# Editing an antibody Fv against a BrnT family toxin

The target is a BrnT family toxin from Pseudomonadota.

Target sequence: MDYIKKKEFEWDEDKNSKCKKLRGFQFKDITNAFLDPHRCITPDTRHDYGEERFELLAKHDEILFVVIYTFREEAIRIISARKANEREKKRYKNHAHYG

Starting binder, numbered sequentially along VH and along VL: VH: DVQLQESGPSLVKPSQTLSLTCSVTGDSIFYDAWSWIRKFPGNRLEYMGYVFDKTYAYYNPSLKSRISITRDTSKNQYYLDLNSVTTEDTATYYCANYGLSYWGQGTLVTVSA VL: DIVLTQSPATLSVTPGNSVSLSCRASQSVGENLHWYQQKSHESPRLLIKYASESASGIPSRFSGSGSGTDFTLSINSVETEDFGMYFCQQKRFKQRTFGGGTKLEIK

Structure prediction before any mutation:
């Protein structure tokens, strides 16, 4: 899988540090979730952010994460990340089904 | 480096479907969203929409009943279908990434009887 | 939809002189305003992103400023290769829109 070897990521370091302290992982630890072929991507319309934002529901190392992100010109900007709850795990399993 | 190339017919008759292909090299289309844009005679640019994955695409509301943007990850291609064209759909059509920082060369499509 | 109004429609300039191109948005787009150059028979080329950030490989004579509704592209000491169309484009809202363009031509 060589198609994404130049994909760059960025984030706000304060948010990354908070995630590490409160949730036990850094944004750099979960960038491979973007490679999950069974990922779910939906628009994040909960607020008016001044830009389009997306929700990634995807696995890394058998853990399901919810990642809020946006595109920059040459990078994916990670806004926040957390582990998925049980409802989101169910949604992920349903999405991965070939119907 | 990412490169995009449009292909398809240069002449389409009114009422037919305009179908274009964008071939992408240097990156996989799987991980990004991919756009179509057109430029009318007179230099007016119109954003047509994007495709993200098999379950999500965005379409310009002015085209919503006529447009479809789809993709084929195995071919690293994505597609534009514009139904029921008229002479007003004559334009140069561009494919581009979501961020509009990489563009294809453009392909002129003329809609004429 | 957000209307982007560019002025002037045509700007004639002698090479070596400096110019400013205007883009006004019908409502605030924050800094999510971008500038493109398009020469004849070419695809658009990103010049300035997010109002003031130079895109990769763009000569330093191009600069951008503004926020909210009023934006300016400046070209210091215009060169003959700079003649062509210039468009502003906003990505603040889901339906992205382009300005009508400014044609930069030799005086």

Every structure and binding outcome here comes from computation rather than experiment.

## CDR-H1 and CDR-H3

The double mutation VH F30->S and VH Y31->H severely compromises predicted affinity for the target. In the parent, here the starting design, VH F30 lies against target R39 and hydrogen-bonds to it through the backbone, while VH Y31 rests on the target's helical residues F34 and L35. The variant cannot be placed reliably on the target, so its contacts are unknown. Two smaller, more polar side chains may cover this partly hydrophobic patch poorly, but neither edit can be blamed alone.

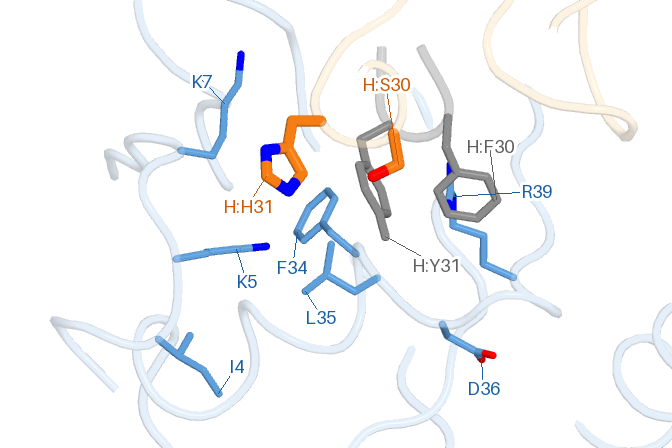
VH F30->S and VH Y31->H near target K7, F34, L35 and R39, with old side chains gray, new ones orange and target residues blue. Each close-up shows one of several predicted models, with close polar atoms joined by dashes; the text goes by what most predictions agree on, which may be fewer bonds.

VH F30->Y with VH S101->Y probably leaves the binder holding on about as tightly, according to the prediction. VH Y30 keeps the contacts with target R39, leans on L35 and hydrogen-bonds to the backbone of F34, L35 and D36. In CDR-H3, where VH S101 only grazes target E73, tyrosine meets R72 and E73 and bonds to the E73 backbone. VH K54 also gains a bond to the backbone of target G99. New hydrogen bonds replace bonds to water, which may explain why they bring no clear gain. The parent stays.

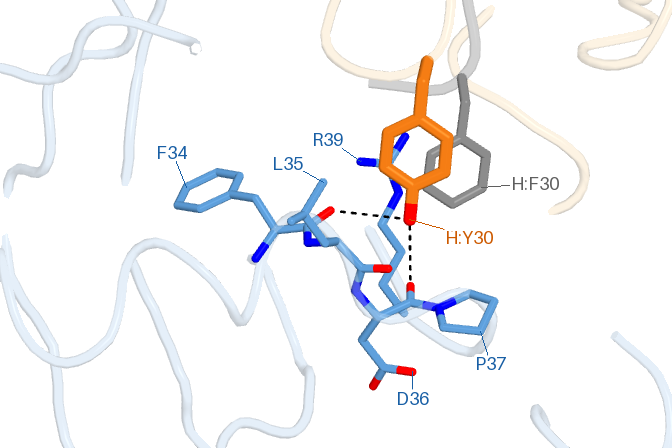
VH F30->Y beside target F34, L35, D36 and R39.

VH F30->L leaves predicted binding essentially unchanged. Leucine sits against target L35 instead of R39 but preserves the backbone hydrogen bond to R39, and VH Y31 picks up target F9. An aromatic ring therefore seems unnecessary at VH position 30. The edit is not kept.

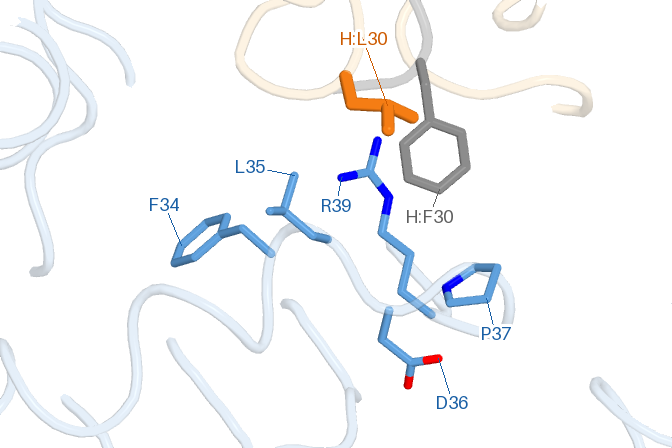
VH F30->L beside target F34, L35, D36 and R39.

Once VH Y98->R and VL N32->L are introduced, the modelled interaction weakens. In the parent, VH Y98 of CDR-H3 hydrogen-bonds to target E52 and lies against F54 and F71, while VL N32 of CDR-L1 just brushes target G50 and E51. No dependable arrangement emerges for the variant. A charged arginine may suit those aromatic rings poorly, though the VL edit could also contribute. Both are dropped.

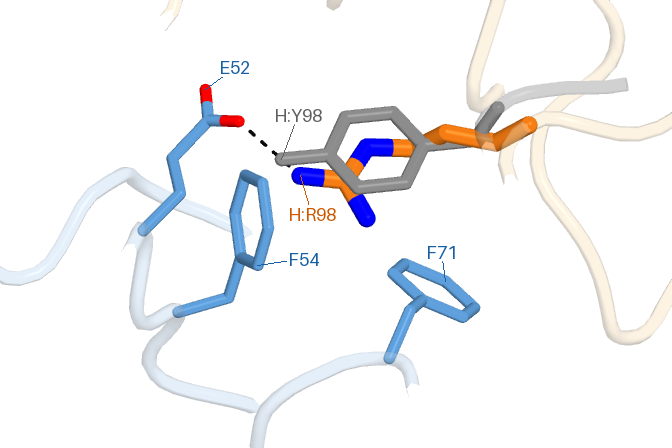
VH Y98->R near target E52, F54 and F71.

For predicted binding, VH S101->N is about neutral. Asparagine turns serine's slight touch on target E73 into fuller contact and a hydrogen bond to its backbone. Elsewhere, VH Y102 bonds to target E74 and VH K54 to the backbone of target G99. As with tyrosine at this position, extra polar contacts bring no evident advantage, and the starting design remains the parent.

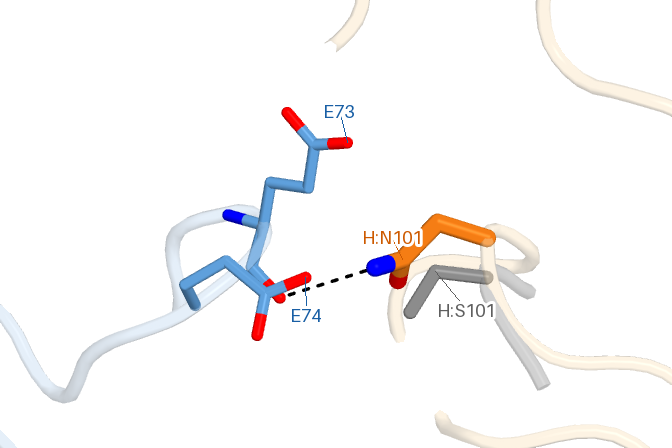
VH S101->N beside target E73 and E74.

## The hydrophobic patches and the loop around target E73

With VH D27->Q and VH Y56->V, the binder is predicted to hold the target more firmly. VH position 27 stays at the fringe, skimming target Y3 and K7 before and I4 and K7 after. In CDR-H2, VH Y56 contacts target P43, whereas valine meets both I41 and P43, and VH D53 now reaches target I41 too. A compact, branched side chain may let the loop settle against this strand, although the two edits are not tested separately. This variant becomes the parent.

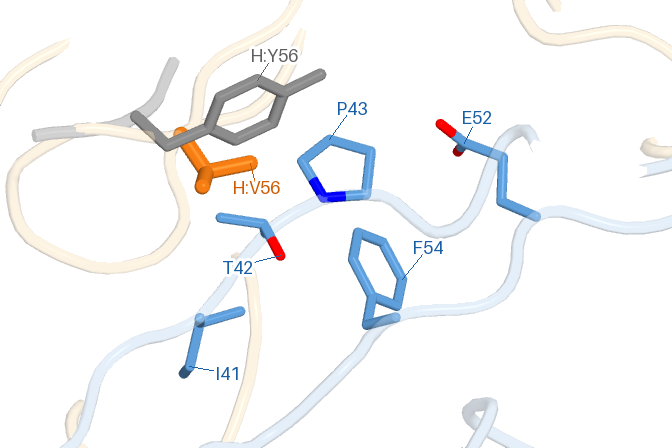
VH Y56->V near target I41, P43, E52 and F54.

The paired mutations VH Y31->L and VL K91->R boost predicted affinity. VH Y31 lies against target K7 and L35 in this parent, while leucine covers F34 and L35, a natural match for a nonpolar side chain. In CDR-L3, VL K91 hardly reaches target G50, but arginine forms a salt bridge with E73. The gain could come from the hydrophobic fit, the charge pair or both, and both edits are carried forward.

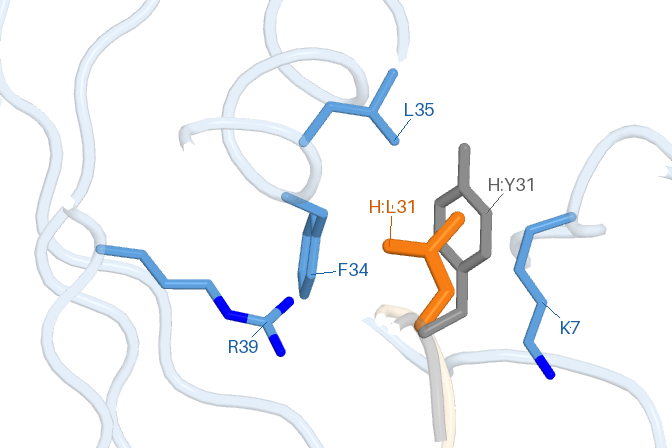
VH Y31->L among target K7, F34, L35 and R39.

VH S101->A probably leaves the binder gripping the target more tightly, as modelled. In the current parent, serine touches target E73 and hydrogen-bonds to its backbone. Alanine keeps the contact without the bond, and the salt bridge between VL K49 and target E73 also disappears. These losses do not explain the improvement; perhaps a methyl group is simply cheaper to bury here than a polar group. The edit joins the parent.

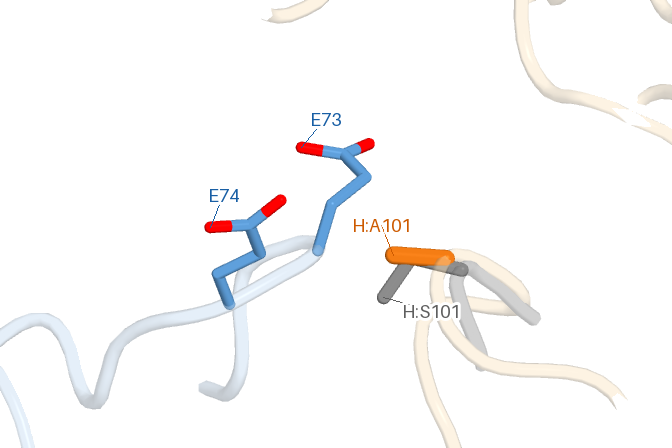
VH S101->A beside target E73 and E74.

## Charges and hydrogen bonds around the interface

VH D53->E leaves computed binding much as it is. At this CDR-H2 position, both acids form a salt bridge with target R39 and rest against I41. The site appears to accommodate the extra methylene without profiting from it, and the parent keeps aspartate.

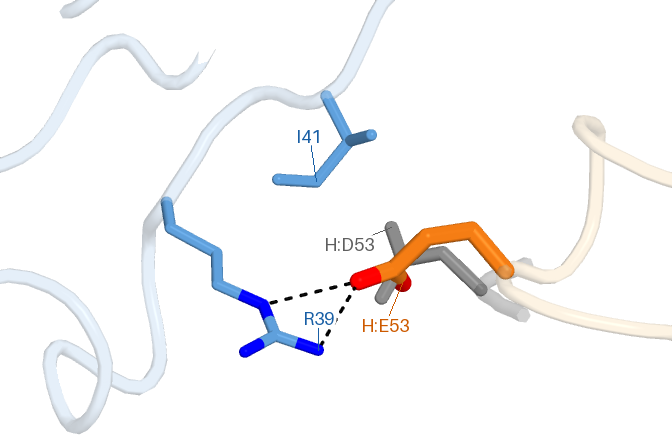
VH D53->E beside target R39 and I41.

Once VH Q27->E and VL Y50->Q are introduced, the predicted interaction persists at about the same strength. VH Q27 only skims target I4, K5 and K7, whereas glutamate lies along K7 and forms a salt bridge with it. In CDR-L2, VL Y50 contacts and hydrogen-bonds to target R72, while glutamine bonds to E73 instead.

The surroundings shift as well. VL H34 gains a hydrogen bond to target E73, and target E74 gains a salt bridge with VL K49 and a hydrogen bond with VL S56. Meanwhile, VH V56 loses target I41 and VH Y102 loses target E74. The polar gains plausibly offset the lost packing, and neither edit is kept.

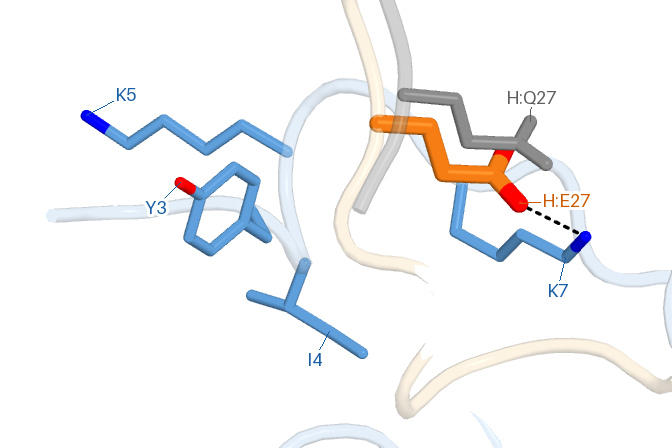
VH Q27->E near target Y3, I4, K5 and K7.

For predicted binding, VH N97->L together with VL Y50->H is detrimental. VH N97 in CDR-H3 hydrogen-bonds to the backbone of target E73; a leucine side chain cannot, and it rests on E74 instead. VL H50 trades tyrosine's contacts with target R72 for a hydrogen bond to E73. New bonds also link VH Y102 to target E74 and VH K54 to the backbone of target G99. Since the previous variant gives up the same R72 contacts without clear harm, suspicion falls on the loss of asparagine, but histidine is not cleared. The parent stands.

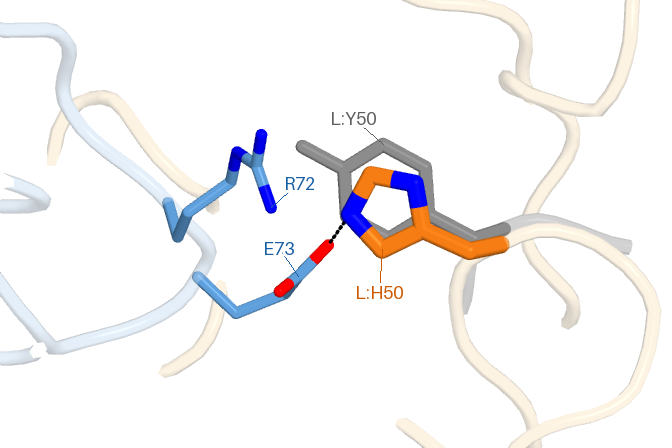
VL Y50->H beside target R72 and E73.

## The target's N-terminus and aromatic face

With VH G26->N and VH Y98->W, the binder is expected to hold the target less firmly. In CDR-H1, VH N26 retains glycine's backbone-to-backbone hydrogen bond with target K5 and adds contact with Y3. VH W98 touches target E52 and F71 but lacks tyrosine's hydrogen bond to E52. VL Y50 also loses its bond to target R72, while VH K54 gains one to the backbone of target G99. Tryptophan may be too bulky, or CDR-H1 may need glycine's conformational freedom. Both edits are discarded.

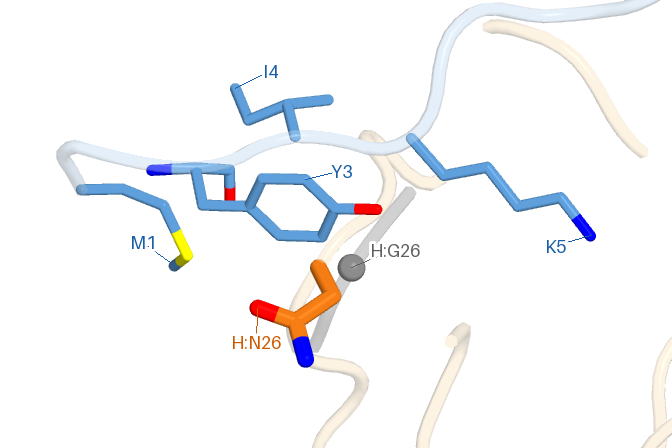
VH G26->N near target M1, Y3, I4 and K5.

The VH F52->L mutation boosts computed affinity. Phenylalanine at this CDR-H2 position sits among target I41, F54, Y69 and F71, a hydrophobic cluster on the strands. Leucine keeps all but Y69, and VH D32 loses contact with target F71. This single edit earns the credit, though the contacts alone do not say why. A smaller, more flexible side chain may fit the cluster with less strain. The variant becomes the parent.

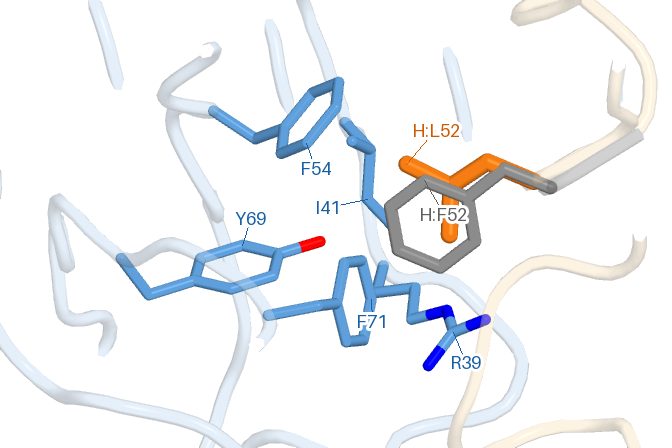
VH F52->L among target I41, F54, Y69 and F71.

VH Q27->L with VH Y98->S probably leaves predicted binding about as tight. VH L27 lies against target K7, which glutamine only brushes. VH S98 gives up the hydrogen bond to target E52 and scarcely reaches F71, but VH D32 and VH A33 now contact that ring. VL K49 regains its salt bridge with target E73, while VH L31 loses target F34. Neighbors seem able to compensate for a small residue at VH position 98, so losing the E52 bond need not be costly in itself. Neither edit is adopted.

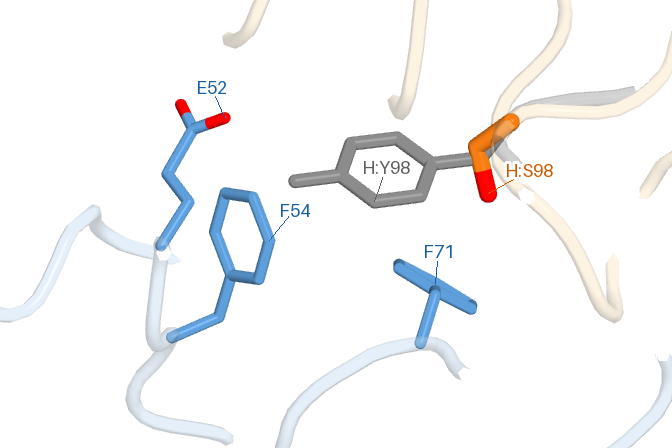
VH Y98->S near target E52, F54 and F71.

## CDR-H1 at target R39

VH F30->A leaves modelled binding about unchanged. Alanine gives up the ring's contacts with target L35, D36 and R39 but retains the backbone hydrogen bond to R39, and VH Q27 settles against target K7. Together with the tyrosine and leucine variants, this suggests that the side chain contributes little here. It also hints that VH Y31->H matters more in the first variant, although serine at VH position 30 is never tested alone. The parent keeps phenylalanine.

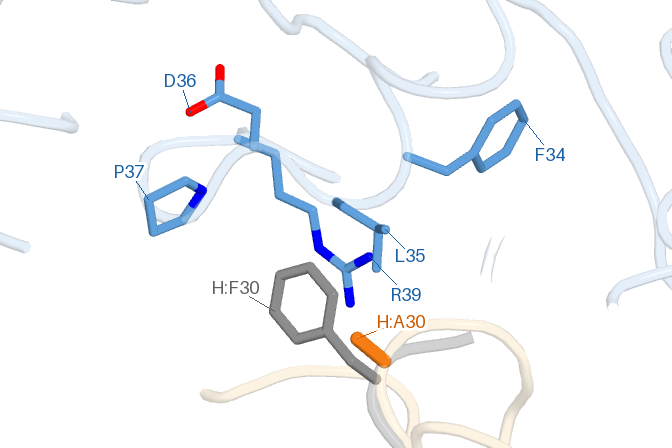
VH F30->A beside target F34, L35, D36 and R39.

## The interface as a whole

The best design carries VH D27->Q, VH Y31->L, VH F52->L, VH Y56->V, VH S101->A and VL K91->R. It is predicted to bind far better than the starting design, and its interface is modelled with confidence.

Best design: VH: DVQLQESGPSLVKPSQTLSLTCSVTGQSIFLDAWSWIRKFPGNRLEYMGYVLDKTVAYYNPSLKSRISITRDTSKNQYYLDLNSVTTEDTATYYCANYGLAYWGQGTLVTVSA VL: DIVLTQSPATLSVTPGNSVSLSCRASQSVGENLHWYQQKSHESPRLLIKYASESASGIPSRFSGSGSGTDFTLSINSVETEDFGMYFCQQRRFKQRTFGGGTKLEIK

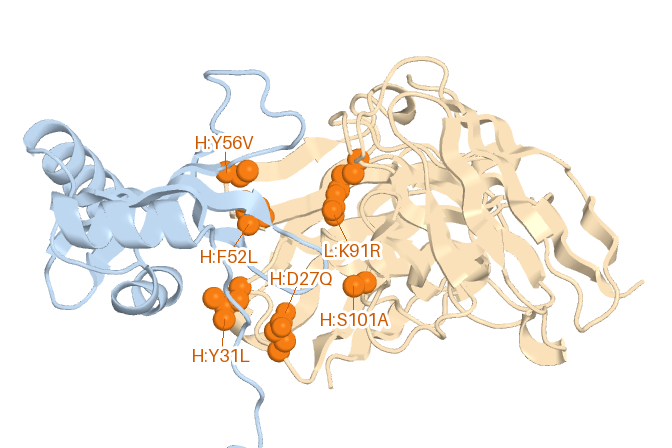
The whole final complex, with the target pale blue, the binder pale orange and side chains that differ from the start as orange spheres.

The predictions favor modest aliphatic side chains on the target's hydrophobic surfaces: VH L31 on target F34 and L35, VH L52 on target I41, F54 and F71, and VH V56 on target I41 and P43. Of these, only VH L52 is tested alone. Around target E73, they favor small, nonpolar VH A101 and, on the less direct evidence of paired edits, positively charged VL R91 and hydrogen-bonding VH N97.

The favored design also retains polar contacts from positions that are never edited: salt bridges from VH D32 to target K7 and from VL R92 to target D48, and a hydrogen bond from VH Y50 to target E52. VH positions 27 and 30 tolerate several side chains, and VH position 53 accepts either acid.

The predictions caution against making VH positions 30 and 31 both smaller and more polar. They also disfavor the variants with arginine or tryptophan at VH position 98 or leucine at VH position 97, though each has a partner edit that may share the blame. Adding hydrogen bonds or bulk does not reliably help: predicted binding to this target appears to depend more on compact side chains that fit well.